# Mutations in a minibinder against a SnoaL-like domain-containing protein

The target, a SnoaL-like domain-containing protein from Actinomycetes, was represented by this sequence: MTGTPTAAPFLTAWFEILDGDEPSRILDLISDDFSLSILFSTGDGNATDFAGDRAALVGYLEQRERGTRTHHLLSATTLGQDELFLGEVRRAGVPEASFVAAGRVNGEGRLQRLLIGRSSEIRFT

The starting design was a minibinder of 92 residues: MTEKERVEIIKEELKGLYRELLRNPEDLEEIIRRAARSIAKLIKKYGITREDVEAAKKLLPPPKSKEEAELLRKNFNSAVYAISGSFFYGLN

The two are predicted to dock like this:
């Protein structure tokens, strides 16, 4: 129970940094050709997307509400370069959304691709 | 405030971002940081919705060349998505 969760070590570290005191450090972990896509449910049968690259993370980090959201691991696995991460977002300790993340880590140890599906309507806890 | 008024306000801000990115692409991160703060203030002040931002994006002038189109696709669209998505995650 010591919490040695190595099933998705890169994404675990990624969310720990994002949730911590210096979230901008994630900008040091991405590859030059990094790309990101997030799909999330809007709660009435509609969905929207958010896609980008390094510029997307810069804007996100500048605008995000600091110190209130945390990303919690529920289960994970790694297949080759790809990490799969099932998680829960909590805001001020209260569950807000569930998400799945797939991350490809390239041969230089940098996050090359990040795909996230997020829903505020489906819970795994 | 009407939807048209909200869309015009944010459209003017997005036009400024668009032009800054074209003229000074080497300053990308600084431009994005300033735009993110400015856009967040406008969203809060005028109650701008995600739909207003998307409508404003569609009213921007099209790129004038293939080079301009590629720059905007890579830098501007990513920045607007990041600013819009990051802000509205906190509303859900």
């Amino acid at each position: 129970m010591t919490g040695t969760p190595t099933a998705a070590p890169f994404l675990t570290a990624w969310f720990e940094i994002l949730d911590g005191d210096e979230p901008s450090r994630i900008l040091d972990l991405i590859s030059d050709d990094f790309s990101l896509s997030i799909l999330f449910s809007t709660g009435d049968g509609n969905a929207t997307d958010f896609a980008g690259d390094r510029a997307a993370l810069v804007g996100y980090l500048e605008q995000r509400e600091r110190g209130t959201r945390t990303h919690h691991l529920l289960s994970a696995t790694t297949l080759g370069q790809d990490e799969l991460f099932l998680g829960e977002v909590r805001r001020a300790g209260v569950p807000e959304a569930s998400f799945v993340a797939a991350g490809r880590v390239n041969g230089e140890g940098r996050l090359q691709r990040l795909l996230i599906g997020r829903s505020s309507e489906i819970r795994f806890t | 405030m009407t939807e048209k008024e909200r869309v015009e306000i944010i459209k003017e801000e997005l036009k400024g971002l668009y032009r800054e990115l074209l003229r000074n692409p080497e300053d990308l991160e600084e431009i994005i940081r300033r735009a993110a703060r400015s856009i967040a203030k406008l969203i809060k002040k005028y109650g701008i919705t995600r739909e207003d931002v998307e409508a404003a994006k569609k009213l921007l002038p099209p790129p004038k060349s293939k080079e301009e189109a590629e720059l905007l696709r890579k830098n501007f669209n990513s920045a607007v998505y990041a600013i819009s998505g990051s802000f509205f995650y906190g509303l859900n």

The site centred on a target helix running through R54 to Q63, where the small or nonpolar A55, A56, V58 and G59 lay between the charged R54 and E62. Neighbouring strands and loops of the target added residues such as F40 and F50. The starting binder met this surface with helices 2 and 4.

All structures and effects on binding described here were computed, and none was measured. Each variant was made from, and compared with, the best design up to that point, called the working design.

## I32->K

Predicted affinity fell with I32->K. In binder helix 2, I32 had rested against target A55 and V58, and the lysine variant could not be placed reliably on the target. That nonpolar patch probably offered nothing to compensate for burying a charge.

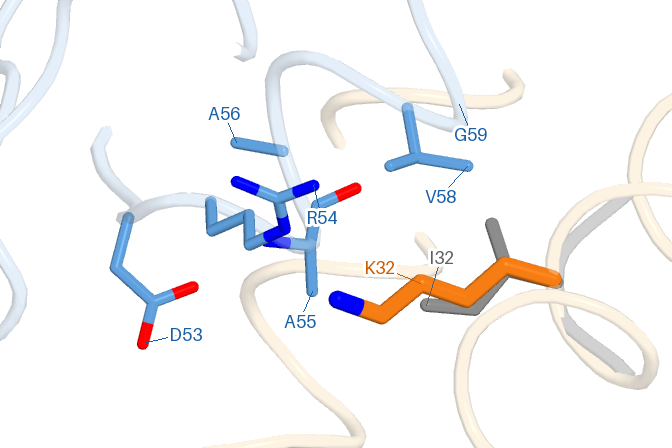
I32->K overlaid on the earlier pose, with the old side chain in gray, the new in orange and target residues, including A55 and V58, in blue. The close-ups each come from a single predicted structure, whose polar contacts are dashed; the text counts only contacts that most of the models share.

## R33->E

The R33->E variant was predicted to bind worse. Binder R33, also in helix 2, had lain against target V58 and E62, whereas the variant's binding mode was uncertain. Repulsion between the new glutamate and target E62 may have contributed.

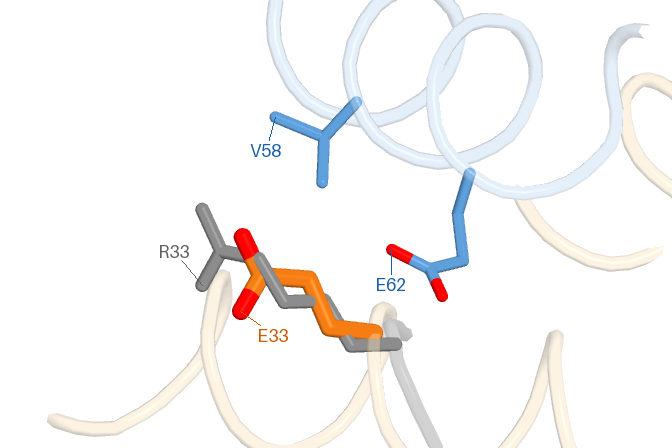
R33->E beside target V58 and E62.

## A36->R/R50->I/N75->S

Together, A36->R/R50->I/N75->S were predicted to diminish binding. Binder A36 had sat against target E62 and Q63, while binder R50 only grazed target T48 and D49, as binder N75 did target A55. No dependable complex emerged. Arginine may have been too bulky at position 36, but its effect was not isolated.

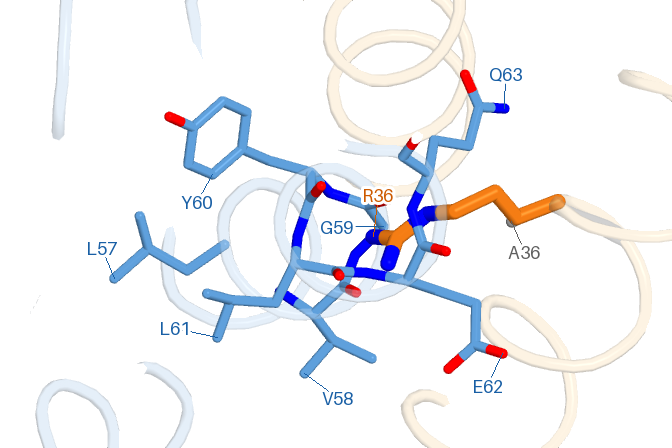
A36->R overlaid on the earlier pose, near target G59, E62 and Q63.

## K74->R

K74->R was predicted to be tolerated, with essentially no change in affinity. At this position in binder helix 4, both basic residues made only marginal contact with target D53. A salt bridge appeared between binder R33 and target E62 without evident benefit, and the starting sequence remained the working design.

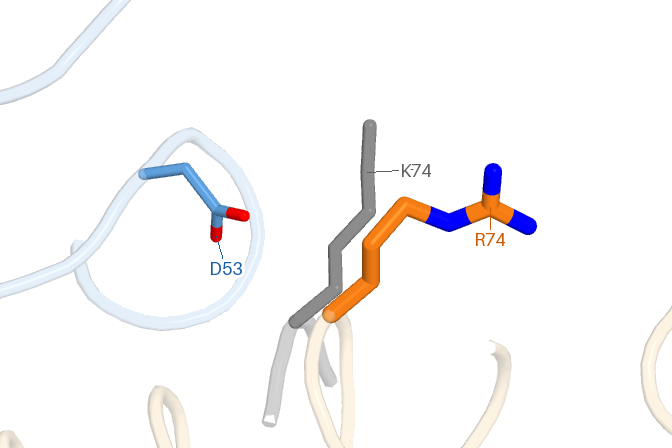
K74->R near target D53.

## K11->Y/L71->Y/L91->F

With K11->Y/L71->Y/L91->F, predicted affinity rose sharply. Binder positions 11 and 71 had no persistent target contact before or after. L91, in the binder's terminal loop, had none either, but F91 settled against target F40, F50 and Y60, and its backbone hydrogen-bonded to Y60.

Elsewhere, binder R33 gained a salt bridge to target E62 and binder I83 met target G59, while binder S86 left target Y60. An aromatic ring joining an aromatic patch was the likeliest explanation, although the tyrosines may also have contributed. All three mutations entered the working design.

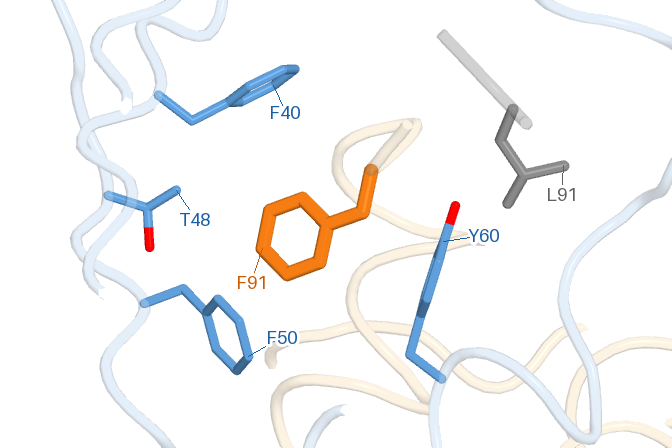
L91->F among target F40, T48, F50 and Y60, with the old binder overlaid on the new pose.

## I83->A

Predicted affinity was lower after I83->A. In binder helix 4, I83 had covered target G59, whereas alanine merely brushed target Q63. The backbone of binder A82 gained a hydrogen bond to Q63, but binder I32 and A82 lost their packing against target V58 and A56, respectively. Glycine leaves a hollow on a helix surface, and alanine was probably too short to fill it.

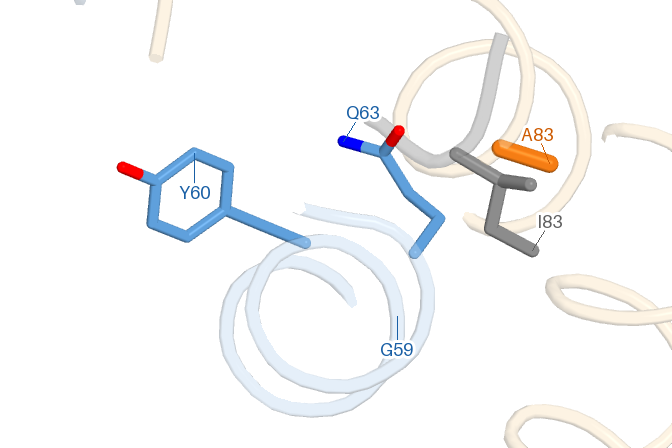
I83->A facing target G59, Y60 and Q63.

## A36->S/S78->L/I83->Q

The combination A36->S/S78->L/I83->Q was predicted to be severely damaging, and its position on the target was unresolved. Binder A36 and I83 had both contacted target G59, and binder S78 had lightly touched target F50, A51, G52 and A56. Polar groups near G59 or crowding by the leucine could each have been responsible.

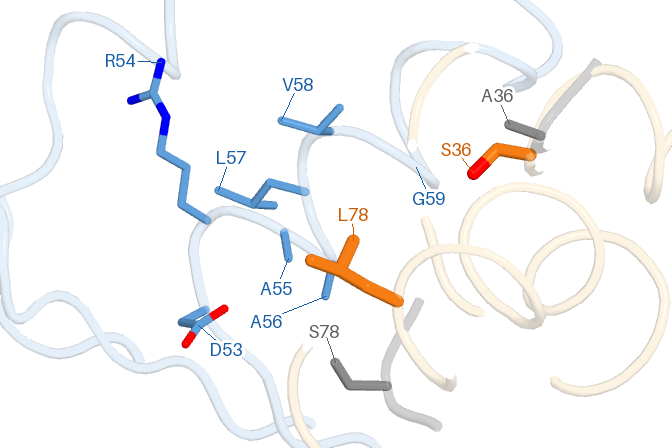
S78->L and A36->S overlaid on the earlier pose, along target D53 to G59.

## E29->Y

E29->Y was predicted to diminish binding. Binder E29, in helix 2, had contacted target R54 and V58 and formed a salt bridge with R54. Tyrosine kept both neighbours and added target A55, but gave up the salt bridge, and binder R33 slipped off target V58. The extra surface apparently did not repay these losses.

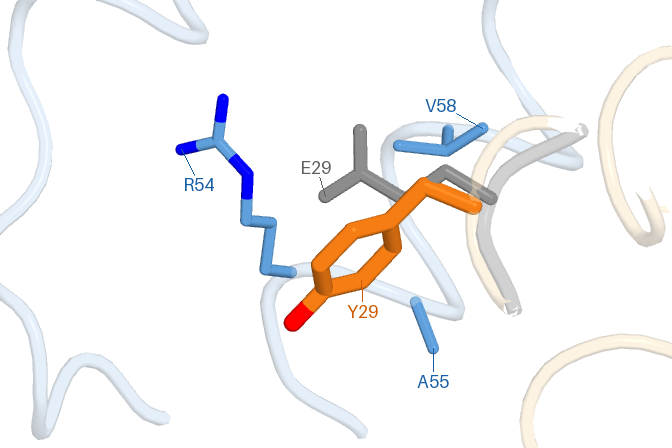
E29->Y beside target R54, A55 and V58.

## S84->A

S84->A was predicted to boost binding and was carried forward. Neither residue at this helix 4 position made lasting contact with the target, but binder S86 returned to target Y60, and the backbone of binder N92 hydrogen-bonded to target R69. The effect was presumably indirect: alanine favors helices more than serine does and may have steadied this end of the binder.

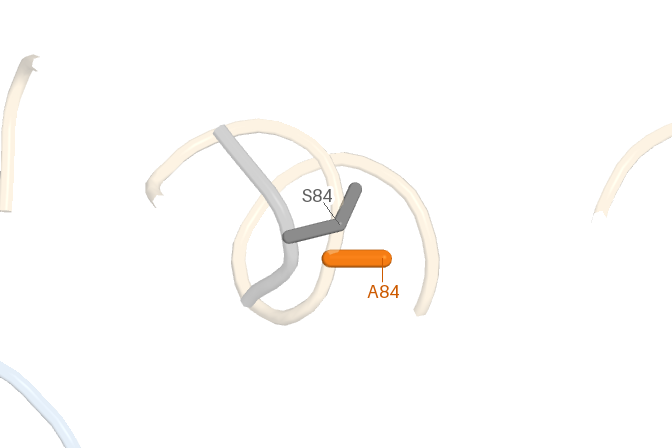
S84->A, with no target residue near enough to be drawn.

## E29->D/N75->W/Y81->F

Predicted affinity fell steeply with E29->D/N75->W/Y81->F. Binder D29 retained the salt bridge to target R54 but no longer packed against it, while binder W75 lay over target R54 and A55. Lacking the tyrosine hydroxyl, binder F81 lost a hydrogen bond to target T48, though it kept target F50 and added D49.

Binder R33 also lost target V58 and its salt bridge to E62, and binder A36 lost target G59. This suggested a displaced helix 2, for which no single mutation could be blamed.

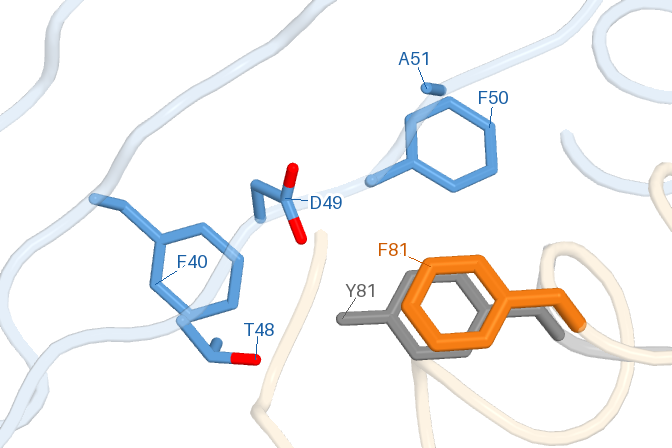
Y81->F near target F40, T48, D49 and F50.

## I83->E

The I83->E variant was predicted to bind far worse. Binder I83 had fitted against target G59 and Q63, and with glutamate no convincing arrangement was found. Burying a carboxylate there was probably costly. The alanine and glutamine variants were likewise consistent with a need for a sizeable nonpolar side chain.

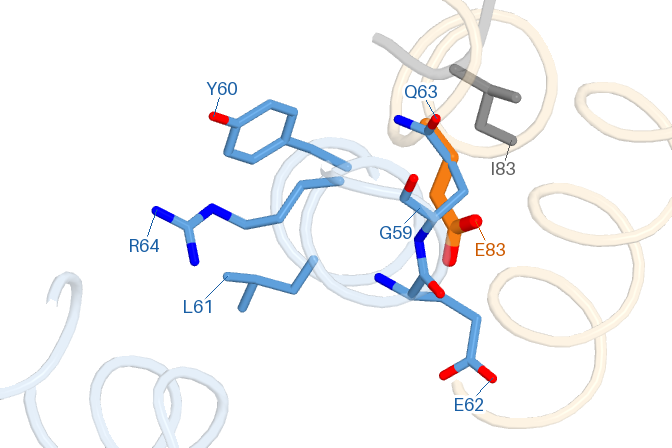
I83->E overlaid on the earlier pose, along target G59 to R64.

## A82->G

A82->G was predicted to be advantageous and joined the working design. Binder A82 had pressed against target F50 and A56, whereas glycine only skimmed target A56, G59, Y60 and Q63. One turn away in helix 4, binder S78 gained hydrogen bonds to the side chain of target D53 and the backbones of D53 and A56.

Removing the methyl group may have let the helix settle into a position that allowed these bonds. They seemingly outweighed the packing lost between binder E29, I83 and S86 and target R54, Q63 and Y60, respectively.

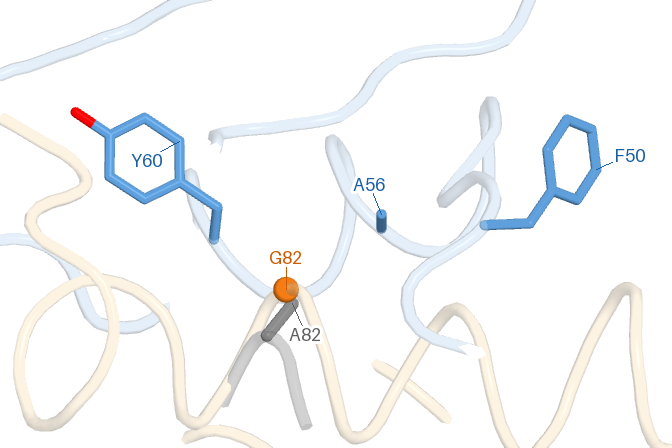
A82->G facing target F50, A56 and Y60.

## K74->Y/Y81->R/Y89->F

For K74->Y/Y81->R/Y89->F, predicted affinity was lower. In the working design, binder Y81 now lay against target G52 and hydrogen-bonded to the backbone of target I38. Arginine instead engaged target F50 and the A51 backbone. Binder position 74 stayed peripheral, binder F89 kept target F40 and added T48, and binder F91 exchanged target L36 for F40. Losing the Y81 interactions was a plausible cause, though not one tested alone.

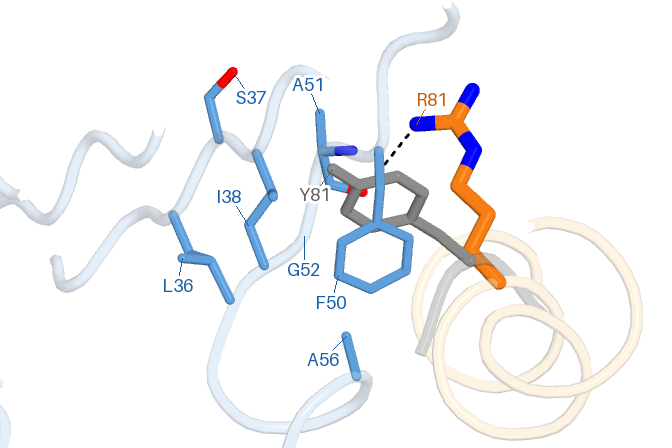
Y81->R among target I38, F50, A51 and G52.

## R33->T

R33->T was predicted to diminish binding greatly. Threonine still touched target E62 but lost the salt bridge and the contact with target V58. In helix 4, binder S78 lost its hydrogen bond to the target D53 side chain, and binder Y81 left target G52. Together with R33->E, this suggested that the position benefited from both the reach and the positive charge of arginine.

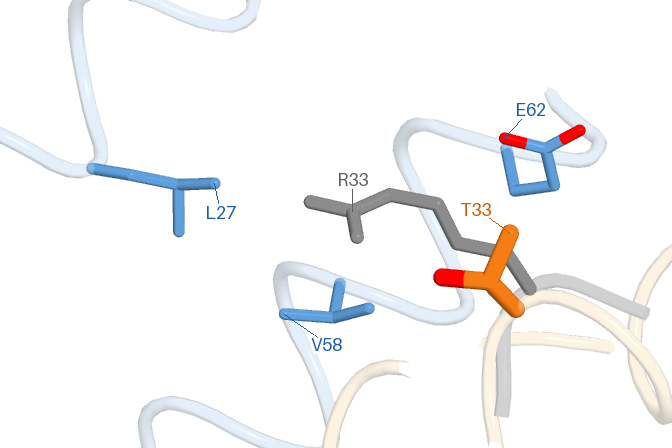
R33->T near target L27, V58 and E62.

## R23->E

Predicted affinity was about the same with R23->E, which was not kept. Neither residue at this position in binder helix 1 consistently contacted the target, which probably explained why reversing the charge mattered so little.

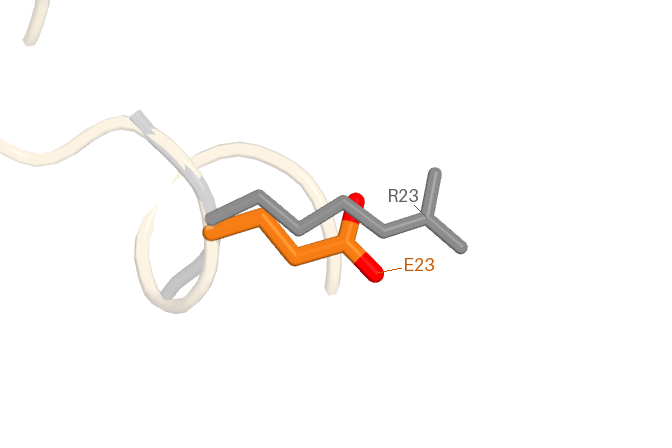
R23->E, with no target residue close enough to appear.

## R37->K/N75->Q/S78->T

The R37->K/N75->Q/S78->T variant was predicted to bind much worse. Binder K37 preserved the salt bridge to target E62, and target D53 gained a hydrogen bond from binder Q75 and a salt bridge from binder K74. Binder T78, however, traded the serine's hydrogen bonds to target D53 and A56 for a bond to the A51 backbone and packing against A51, G52 and A56.

Binder Y81 also lost target I38 and G52, and binder I83 lost target G59. The added methyl group at position 78 may have shifted helix 4, although the three mutations were not separated.

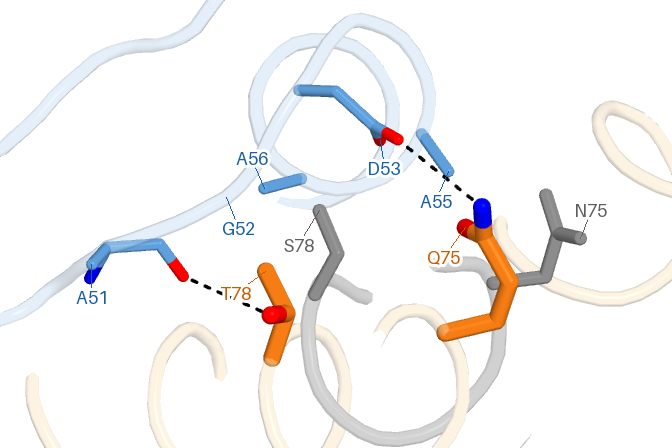
S78->T and N75->Q beside target A51, G52, D53, A55 and A56.

## S86->T

S86->T left predicted affinity essentially unchanged and was not adopted. Both residues at this helix 4 position hydrogen-bonded to target Q63, so there was apparently room for an extra methyl group but no benefit from it.

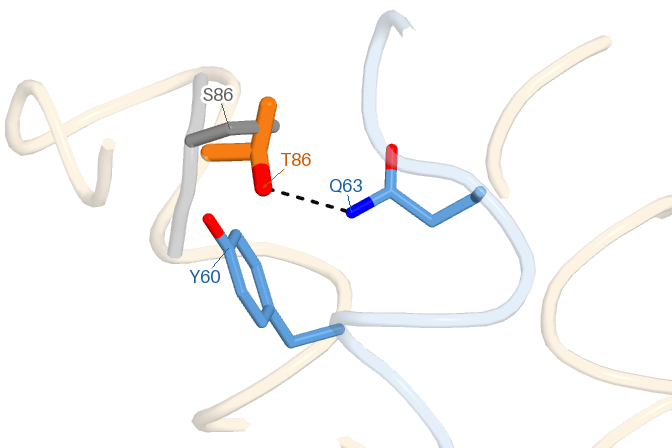
S86->T near target Y60 and Q63.

## The resulting design

The best design overall carried K11->Y/L71->Y/A82->G/S84->A/L91->F. Its predicted affinity was far higher than that of the starting design, and its interface was modelled with confidence.

Its sequence was: MTEKERVEIIYEELKGLYRELLRNPEDLEEIIRRAARSIAKLIKKYGITREDVEAAKKLLPPPKSKEEAEYLRKNFNSAVYGIAGSFFYGFN

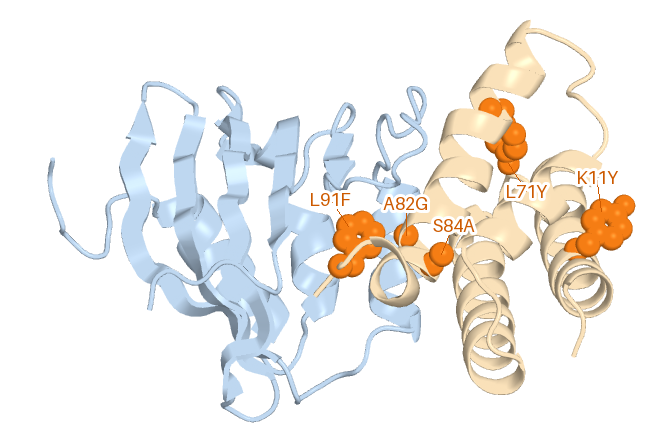
The final complex, with the target in pale blue, the binder in pale orange and the side chains that differ from the start as orange spheres.

## What the predictions favored

On binder helix 2, the predictions favored a nonpolar centre with complementary charges around it. Binder I32 covered target A55 and V58, and the small binder A36 fitted against target G59, E62 and Q63. An acidic residue at binder position 29 paired with target R54, while arginines at 33 and 37 paired with target E62.

On helix 4, they favored a close fit: serine at 78 to hydrogen-bond with target D53 and A56, glycine at 82, and isoleucine at 83 over target G59, with alanine at 84 helping indirectly. Binder Y81 bonded to the target I38 backbone, and either serine or threonine at 86 served target Q63. Aromatic residues completed the interface, with binder Y89 against target F40 and binder F91 finally against target L36, I38 and Y60. Beside them, the binder G90 backbone bonded to target R118, and binder N92 rested on target R69.

The predictions argued against introducing charge at binder positions 32 or 83, shrinking I83, or giving up the salt bridges of E29 and R33. Less certainly, because the evidence came from combined mutations, they also disfavored larger side chains at binder positions 36 and 78 and the replacement of Y81.